# Reading a Charged Surface: An Antibody Fv Against an HNH Nuclease Domain

How does a binder recognize a surface on which arginines and aspartates sit side by side? A charge that attracts one residue may repel its neighbor, and any charged group that becomes buried must be compensated for the water it loses. This is the problem posed by our target, an HNH nuclease domain-containing protein from Paracoccaceae, of which the sequence here may be a single domain. All complexes below are computer models, and their binding outcomes are predicted rather than measured.

The target sequence is: MAGHFFTTARGKAIRDSVLRRDDYTCQMCGADLRPGKRHKHSAVVDHTRPVSLRPDLQEDRDNMRAVCRTCHAVCDSIEKRANGDEARIAREKAAYRPVGRDGYPVNLK

The starting antibody Fv is: VH: QVQLKESGPGLVAPSQSLSITCTVSGFSLTSYAVNWIRQPPGKGLEWLGMIARNGKTKYNSALKSRLSITKDNSKSQVFLKMNSLQTDDTARYYCARSRLVYTASSAFEYWGQGTLVTVSA VL: DIQMTQTTSSLSASLGDRVTISCRASHDISEDVNWYQQKPDGTLKLLIYYADKLASGVPSRFSGSGSGTDYSLTISNLEQEDVATYFCQQDYSPPLTFGGGTKLEIK

A model of the two together, with the target as the first chain:
């Protein structure tokens, strides 16, 4: 559903606005985002609260963040584990800390 | 409860460097971006630059060679340094927090009261 | 760089009036415009973001509109505390830039 929205003219404009707002930088891991679809750092716009749970927020830019493809897969995993708990989804996406600059996790959990 | 407060030198001689500290409370610098804006007396607002929650910086290209923005997340402080001051750098300097949590930048929702810096021989 | 132009630098109106402050961008900024109020003591407050979204705690007599290059802030039922300078600001592309400001006074 989210992917279909971003193929519309309005959805593309909103996607571009979110990417500019987020400085073409993954808001979870800090990677610079790339054009195209097939790279681990390809740009994706993630709905923080998924459209399946909050269709009323589909067009709300405040419910969106720029992420890389790898971090988007983490978002999908968080959503599956949360079993419909919107607040848990938002909290876990915000709290995610990948490996630090020295190659070790920033947080051990 | 969100607060930002700028602390600067007041008076600075030309050719010297400016250092201003923005001390924040009621939010974490790991969650929000902070922007710096200045206003010369009787004039409009000029964006100087920002530091994102992950430490990435952006600067106004007109001033980039003279500016450095850094922060200390544990002390809740953001620092502005500007080199090679001239009299037209006289302004009130503000720090401001972005509106959205966990994003790079957005509208400036909370502002400090600003600190006046006068550059005079 | 994107220039933001507020051609009216000063505006005088009466209590209860409806006033409109205009702002024009040099480029299409896709509604990525914010409005700020600066009180005479220098304090700044966000009023409007994304061209027409009211910021938290801002009275509903403030509204924003526009698209493309042309934007406006409207204050209905003008009150004494609305004496201030109003700035538009584009959030589309760095460097982030402000209009020159419109100073509103009560006659």

Numbering runs sequentially along each chain, not by an antibody scheme. Binder residues are marked HC (heavy chain) or LC (light chain), and unmarked residues belong to the target. Each design is built on and compared with the reference, the best design so far, which at first is the starting Fv.

## 1. HC S105T

HC Ser105, in CDR-H3, only grazes the target's Arg21. After S105T, the predicted affinity is much lower. The variant has no reliable pose, so we cannot see what the added methyl group does, and so light a contact does not explain the loss. The reference stands.

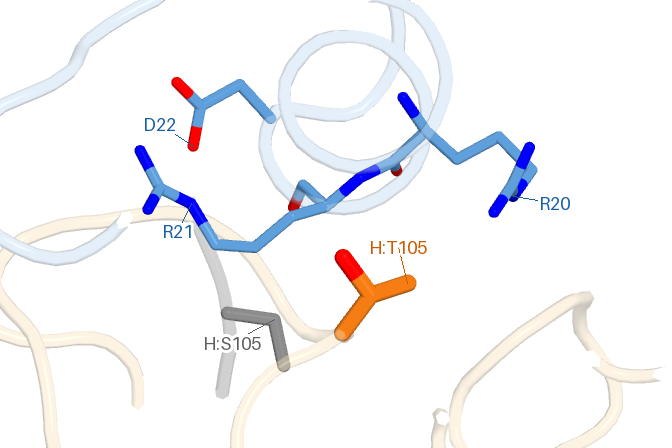
HC S105T laid onto the earlier pose near Arg20, Arg21 and Asp22, with the old side chain in gray, the new one in orange and target residues in blue. The close-ups each come from a single predicted structure, whose polar contacts are dashed; the description keeps to bonds found in a majority of the models.

## 2. HC R53E and HC L100W

HC Arg53, in CDR-H2, hydrogen-bonds to the backbone of Gln27 and lies near the like charge of Arg65. HC Leu100, in CDR-H3, rests against Arg21 and Asp62. The modeled interaction with this variant suffers badly, and no dependable pose emerges. Glutamate cannot donate arginine's hydrogen bond, and tryptophan may be too bulky, but either change could be responsible. Neither is kept.

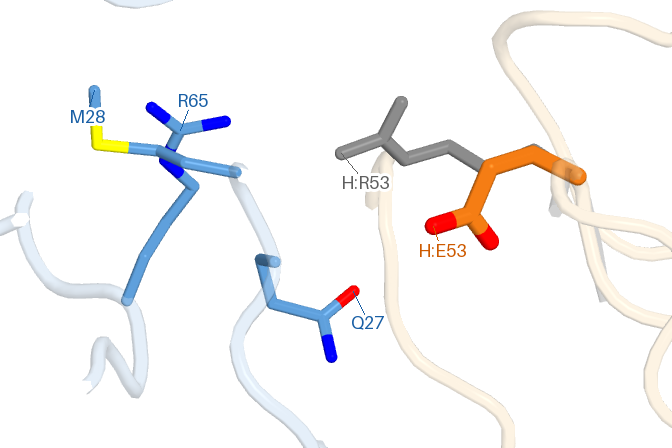
HC R53E laid onto the earlier pose, with Gln27, Met28 and Arg65.

## 3. HC Y102D and HC A104Q

In CDR-H3, HC Tyr102 leans on Ala94, while HC Ala104 touches Asp22 and hydrogen-bonds through its backbone to Gln27. The variant's predicted grip is far looser than before, and its placement is uncertain. Trading a ring for a carboxylate may cost packing, or glutamine may not fit where alanine does. The reference is unchanged.

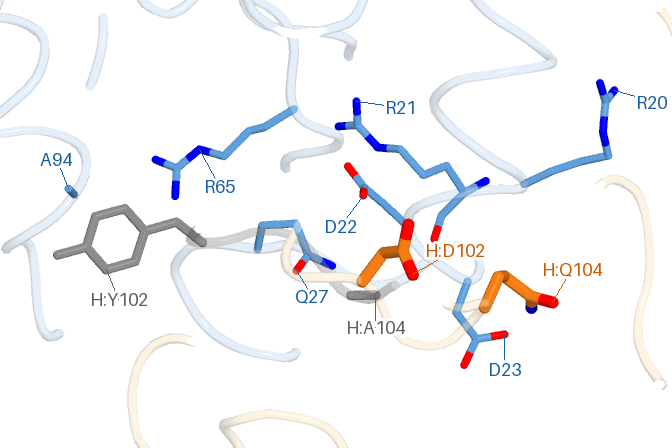
HC Y102D and A104Q laid onto the earlier pose, with Arg21, Asp22, Gln27 and Ala94 among the target residues.

## 4. LC S30D

LC Ser30, in CDR-L1, brushes Arg20 and Arg61. After S30D, the computed affinity is much lower, with no trustworthy pose. An acid beside arginines looks attractive, but LC Glu31 and LC Asp32 come next in the loop, and a third consecutive carboxylate may disturb it. Serine stays.

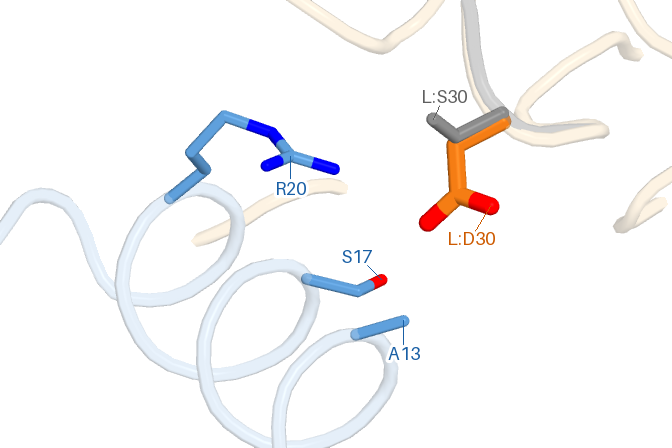
LC S30D laid onto the earlier pose, with Ala13, Ser17 and Arg20.

## 5. HC K56Q and HC T103H

HC Lys56, in CDR-H2, forms salt bridges with the target's Asp23 and Asp32 and a hydrogen bond with Thr25. HC Thr103, in CDR-H3, sits against Arg21 and Arg65. The predicted interaction suffers severely, and the model settles on no clear arrangement. Neutral glutamine cannot form salt bridges, which is a plausible cause, although the larger histidine may also contribute. Both changes are dropped.

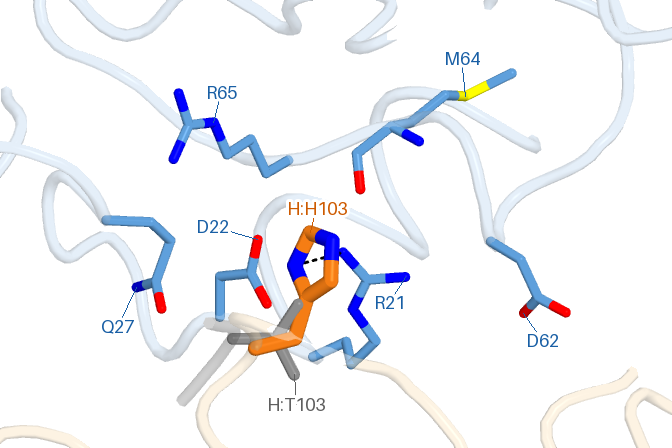
HC T103H, with Arg21, Asp22, Gln27, Asp62 and Arg65 among its target neighbors.

## 6. HC Y102R and LC Y92G

HC Tyr102 contacts Ala94, and LC Tyr92, in CDR-L3, lies against Arg20. This variant's modeled grip is much looser, and it has no convincing pose. Arginine brings positive charge to an arginine-rich region, while glycine removes a side chain and makes the backbone more flexible. We cannot separate these effects, and the reference stands.

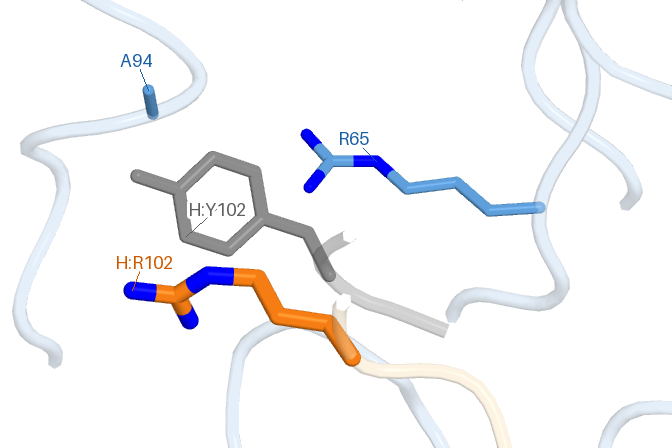
HC Y102R, with Arg65 and Ala94.

## 7. LC D32E

LC Asp32, in CDR-L1, hydrogen-bonds to Ser17 and forms salt bridges with Arg20 and Arg61. After D32E, the predicted affinity is higher.

LC Glu32 keeps the bonds to Ser17 and Arg20, gives up the bridge to Arg61, and now also nestles against Ser17. The extra methylene probably lets the same charge reach the helix more comfortably. Notice that a design can lose a salt bridge and still improve. This becomes the reference.

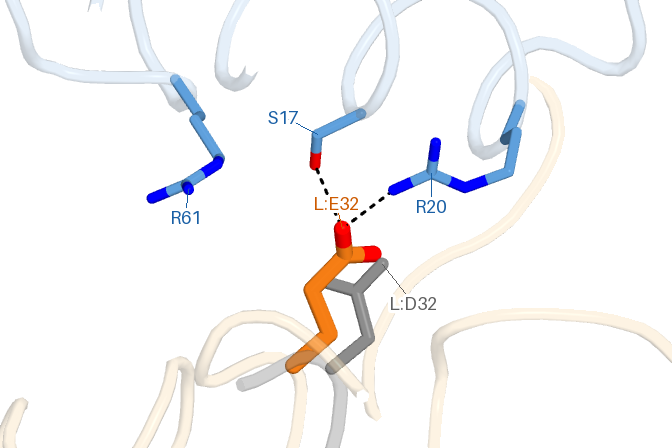
LC D32E, with Ser17, Arg20 and Arg61.

## 8. HC Y102K and HC S105T

HC Tyr102 still rests on Ala94, and in this reference HC Ser105 makes a backbone-to-backbone hydrogen bond with Arg21. The computed interaction with the variant suffers greatly.

HC Lys102 lies against Arg21, bringing like charges together, and HC Thr105 only skims that residue. New contacts from HC Ala104 to Asp23 and from LC Glu31 to Arg10 do not compensate. Repulsion and the missing backbone bond are both possible causes, and neither change is kept.

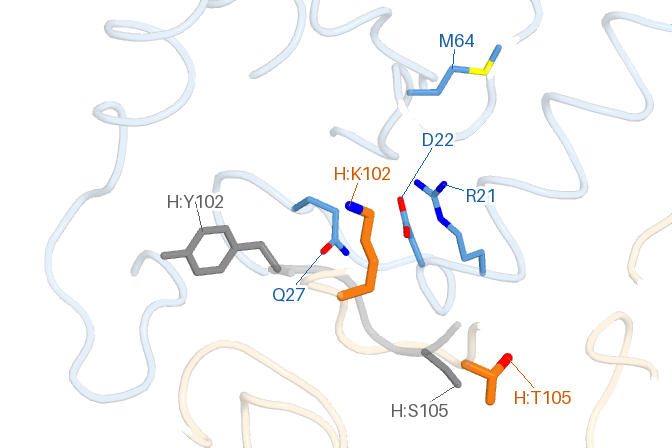
HC Y102K and S105T with the old binder laid onto the new pose, near Arg21, Asp22, Gln27 and Met64.

## 9. HC S106D and LC Y92K

HC Ser106, in CDR-H3, has no lasting target contact. LC Tyr92 lies along Arg20 and hydrogen-bonds to it through the backbone. The variant's predicted grip is far looser, and no reliable pose is found. A new charge may unsettle either loop, but the contacts do not tell us which change matters. The reference stays.

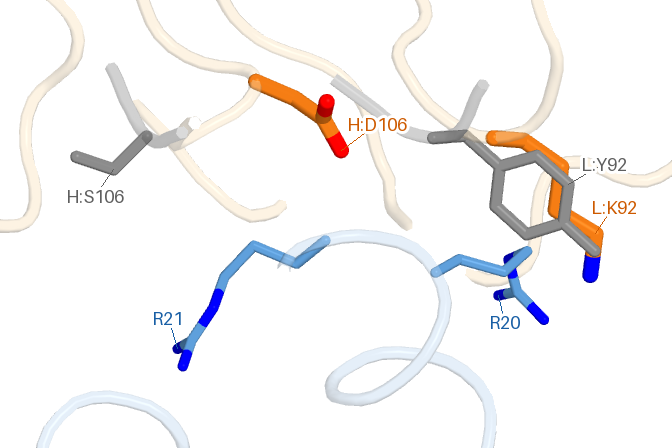
LC Y92K and HC S106D, with Arg20 and Arg21.

## 10. HC K58N and HC L100H

HC Lys58, in CDR-H2, touches Asp23, and HC Leu100 rests against Arg21 and Asp62. After these changes, the modeled affinity is much lower, and the pose is unresolved. Asparagine removes a positive charge beside an acid, and histidine puts a polar ring in place of an aliphatic chain. Both replacements of HC Leu100 have fared poorly, though neither came alone. We keep the reference.

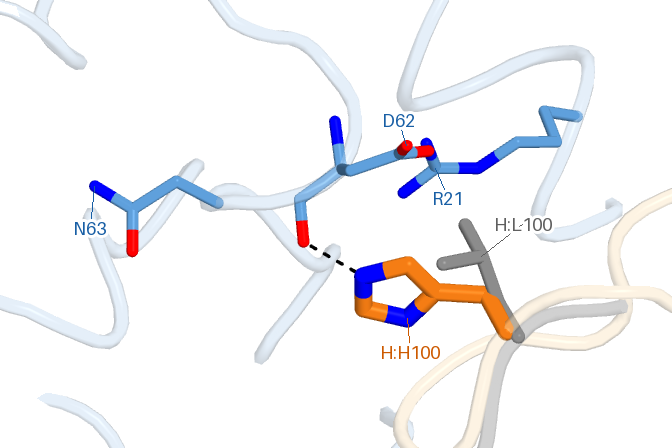
HC L100H, with Arg21, Asp62 and Asn63.

## 11. HC S31N and HC Y102F

HC Ser31, in CDR-H1, makes no persistent contact, while HC Tyr102 leans on Ala94. The predicted interaction is essentially unaffected.

HC Asn31 likewise stays free of the target, and HC Phe102 lightly touches Gln27, Arg65 and Ala94. The tyrosine hydroxyl therefore seems dispensable here. Set beside the designs carrying aspartate, arginine or lysine, this suggests that an uncharged ring suits the position. With no gain, the reference is retained.

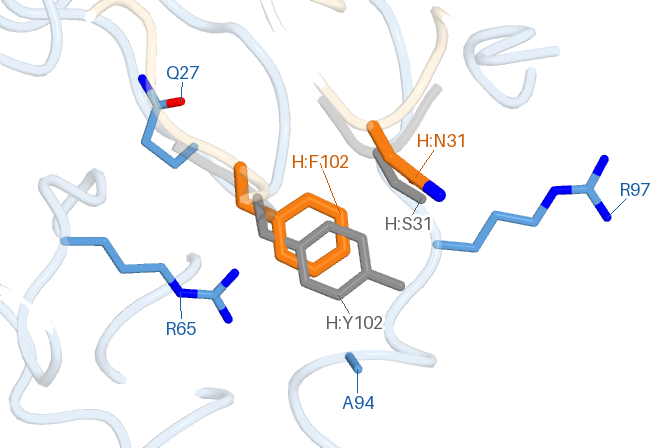
HC Y102F and S31N, with Gln27, Arg65, Ala94 and Arg97.

## 12. HC R53Y and LC Y92K

HC Arg53 hydrogen-bonds to the backbone of Gln27, and LC Tyr92 meets Arg20 through packing and a backbone hydrogen bond. The variant's computed grip is tighter than before.

The pose shifts, and HC Tyr53 lies against Pro98. LC Lys92 keeps the backbone bond to Arg20 despite their like charges. HC Tyr102 moves from Ala94 to Arg97, and HC Ala104 moves from Asp22 to Asp23 while gaining a backbone-to-backbone bond with Arg21. HC Leu100 leaves Asp62.

Aromatic rings pack well against proline, so the new tyrosine is an appealing explanation, but neither change is tested alone. Y92K also appeared in design 9, so its company evidently matters. Both changes enter the reference.

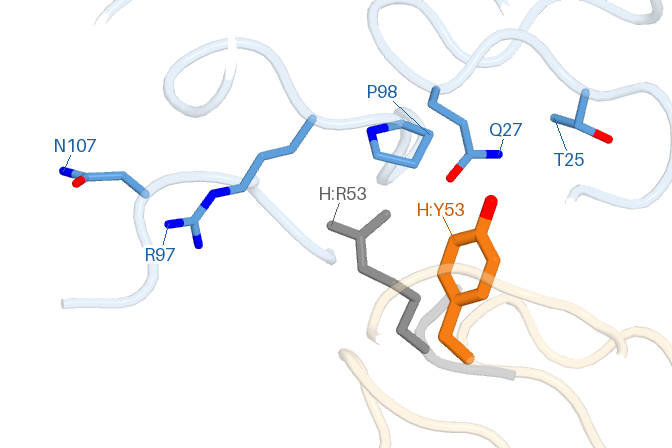
HC R53Y, with Thr25, Gln27, Arg97, Pro98 and Asn107.

## 13. HC T103K

HC Thr103 sits against Arg21. After T103K, the predicted affinity is much lower.

The lysine gains a salt bridge with Asp22 but also presses against the positive Arg21. Elsewhere, LC Tyr49 loses its hydrogen bond to Asp62, and LC Lys53 its salt bridge to Asp60. Together with the histidine in design 5, this suggests that a small, neutral side chain fits best. Threonine stays.

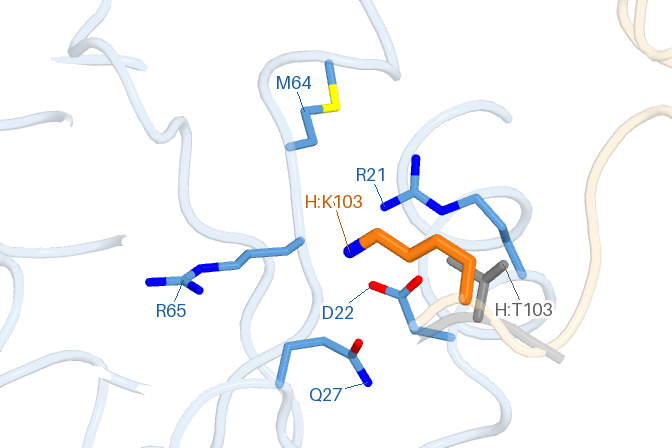
HC T103K, with Arg21, Asp22, Gln27, Met64 and Arg65.

## 14. HC Y53V

HC Tyr53 rests on Pro98. The modeled interaction with the Y53V variant suffers heavily, leaving no dependable pose. Valine is hydrophobic but short, and probably cannot cover the proline as a ring does. This single change shows that the reference depends on its tyrosine, which we keep.

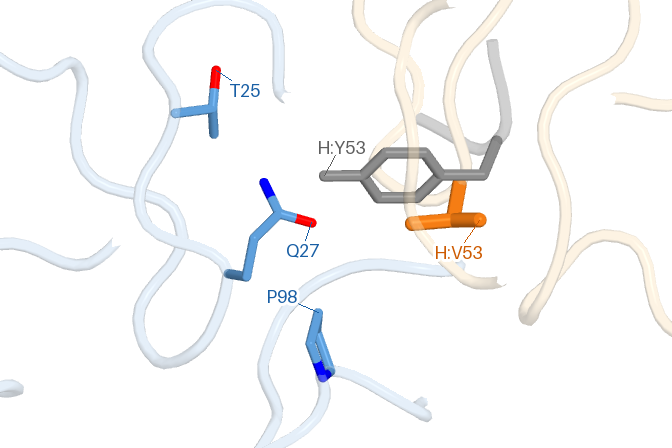
HC Y53V, with Thr25, Gln27 and Pro98.

## 15. LC E31D and LC E32S

In CDR-L1, LC Glu31 forms a salt bridge with Arg10, while LC Glu32 pairs with Arg20 and both touches and hydrogen-bonds to Ser17. The variant's predicted grip is far looser.

LC Asp31 preserves the Arg10 bridge, but LC Ser32 abandons the helix and hydrogen-bonds to Arg61. The links from LC Tyr49 to Asp62 and LC Lys53 to Asp60 also disappear. Lost charge and reach at LC position 32 are the likelier cause, consistent with design 7. The reference stands.

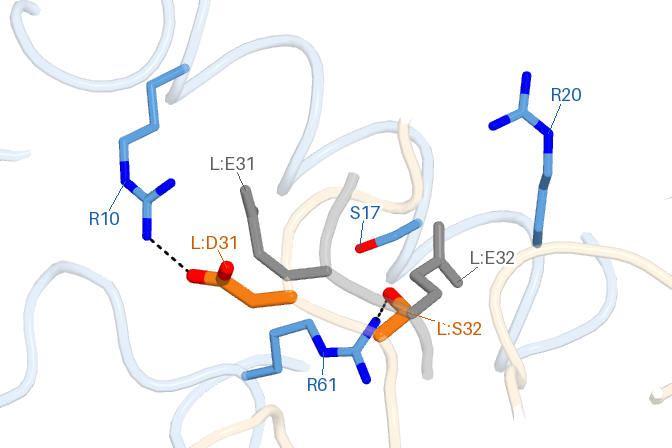
LC E31D and E32S, with Arg10, Ser17, Arg20 and Arg61.

## 16. HC A52L and HC S105T

HC Ala52, in CDR-H2, has no stable contact, and HC Ser105 now just brushes Arg21. After these changes, the computed affinity is higher.

HC Leu52 reaches Asp23, HC Thr105 grazes Arg20 and Arg21, and HC Ser106 settles against Arg21. The contact of HC Ala104 with Asp23 and the bridge from LC Lys53 to Asp60 are lost. Leucine may fill space that alanine leaves empty, though we cannot assign it the credit. S105T was unfavorable alone in design 1, so its effect may depend on the surrounding residues and pose. Both changes are carried forward.

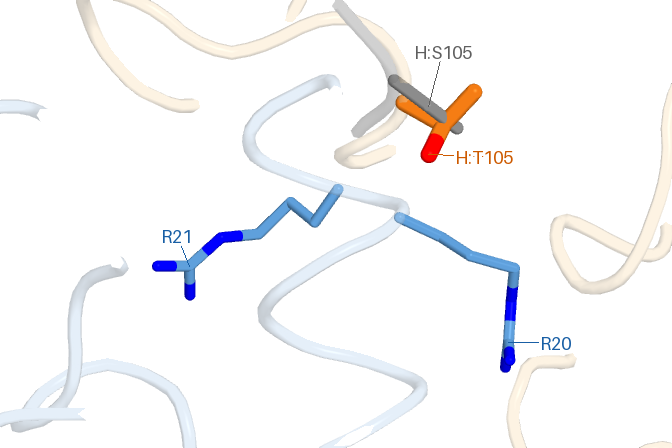
HC S105T, with Arg20 and Arg21.

## 17. HC L52I and HC Y102R

HC Leu52 contacts Asp23. HC Tyr102 now lies against Pro98 and hydrogen-bonds through its backbone to Gln27. The predicted interaction suffers sharply.

HC Ile52 hardly reaches Asp23, and HC Arg102 turns to Leu108. HC Ala104 regains Asp23, but HC Tyr53 loses Pro98 and Val99, and HC Thr30 loses Gly103. Either isoleucine's different branching or the loss of the ring could unseat the heavy chain from this loop. Neither change is kept.

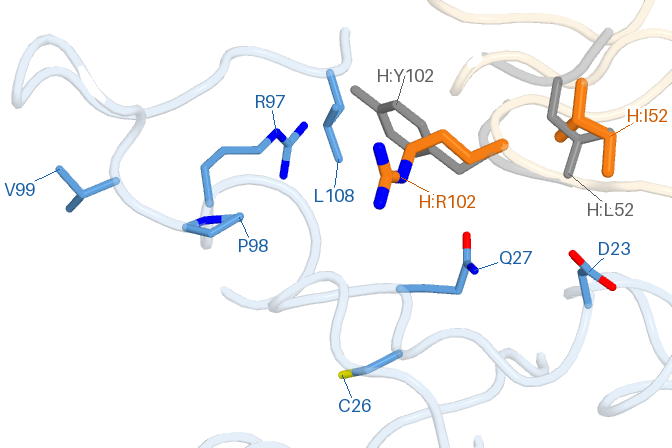
HC L52I and Y102R, with Asp23, Gln27, Pro98, Val99 and Leu108 among the target residues.

## 18. LC Y50R

LC Tyr50, in CDR-L2, lies against Arg61. The variant's modeled grip is looser than before.

LC Arg50 still touches Arg61 and gains a salt bridge with Asp62, but sits near the like charges of Arg21 and Arg61. LC Glu31 and LC Glu32 pair with Arg61, and HC Ala104 touches Asp23. Meanwhile, Arg20 loses its bridge to LC Glu32 and its packing with LC Lys92, and HC Ser106 leaves Arg21. Repulsion and weakened contact with the helix apparently outweigh the new pairs. Tyrosine stays.

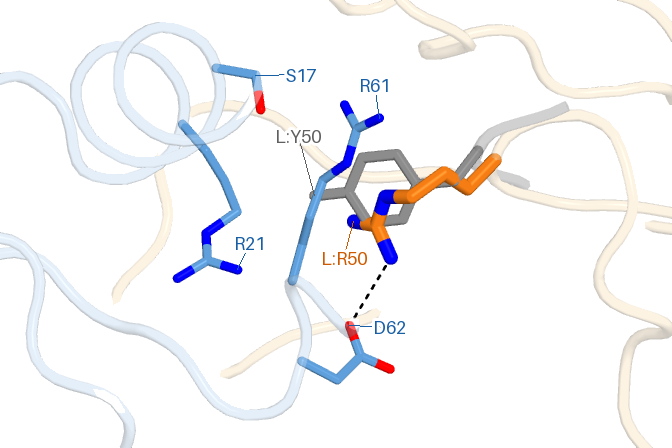
LC Y50R, with Ser17, Arg21, Arg61 and Asp62.

## The resulting Fv

The best design is number 16, which carries HC A52L, R53Y and S105T with LC D32E and Y92K. It is predicted to bind far better than the starting Fv, and its interface is modeled with confidence.

Its sequence is: VH: QVQLKESGPGLVAPSQSLSITCTVSGFSLTSYAVNWIRQPPGKGLEWLGMILYNGKTKYNSALKSRLSITKDNSKSQVFLKMNSLQTDDTARYYCARSRLVYTATSAFEYWGQGTLVTVSA VL: DIQMTQTTSSLSASLGDRVTISCRASHDISEEVNWYQQKPDGTLKLLIYYADKLASGVPSRFSGSGSGTDYSLTISNLEQEDVATYFCQQDKSPPLTFGGGTKLEIK

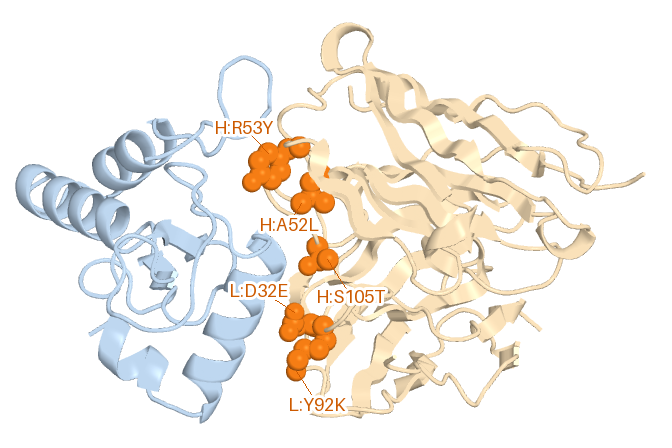
The whole final complex, with the target in pale blue, the binder in pale orange and side chains that differ from the start as orange spheres.

## What this target asks of a binder

Along the helical part of the site, the predictions favor acids with enough reach: LC Glu32 for Ser17 and Arg20, beside LC Glu31 for Arg10. Around Arg21 they favor neutral side chains of modest size, with HC Leu100, Thr103 and Ser106 against it and HC Ala104 bonding backbone to backbone.

The target's acids are met by HC Lys56 and Lys58 at Asp23, with HC Leu52 packed alongside, and by HC Arg99 and LC Tyr49 at Asp62. Aromatic rings are favored at HC 53 and HC 102, against Pro98, and at LC 50, against Arg61.

The predictions disfavor new positive charge near Arg21, even when it earns a salt bridge, as well as another acid at LC 30 and short side chains at LC 32 or HC 53. Like charges can be tolerated, as LC Lys92 beside Arg20 shows, so each change has to be judged in its own surroundings.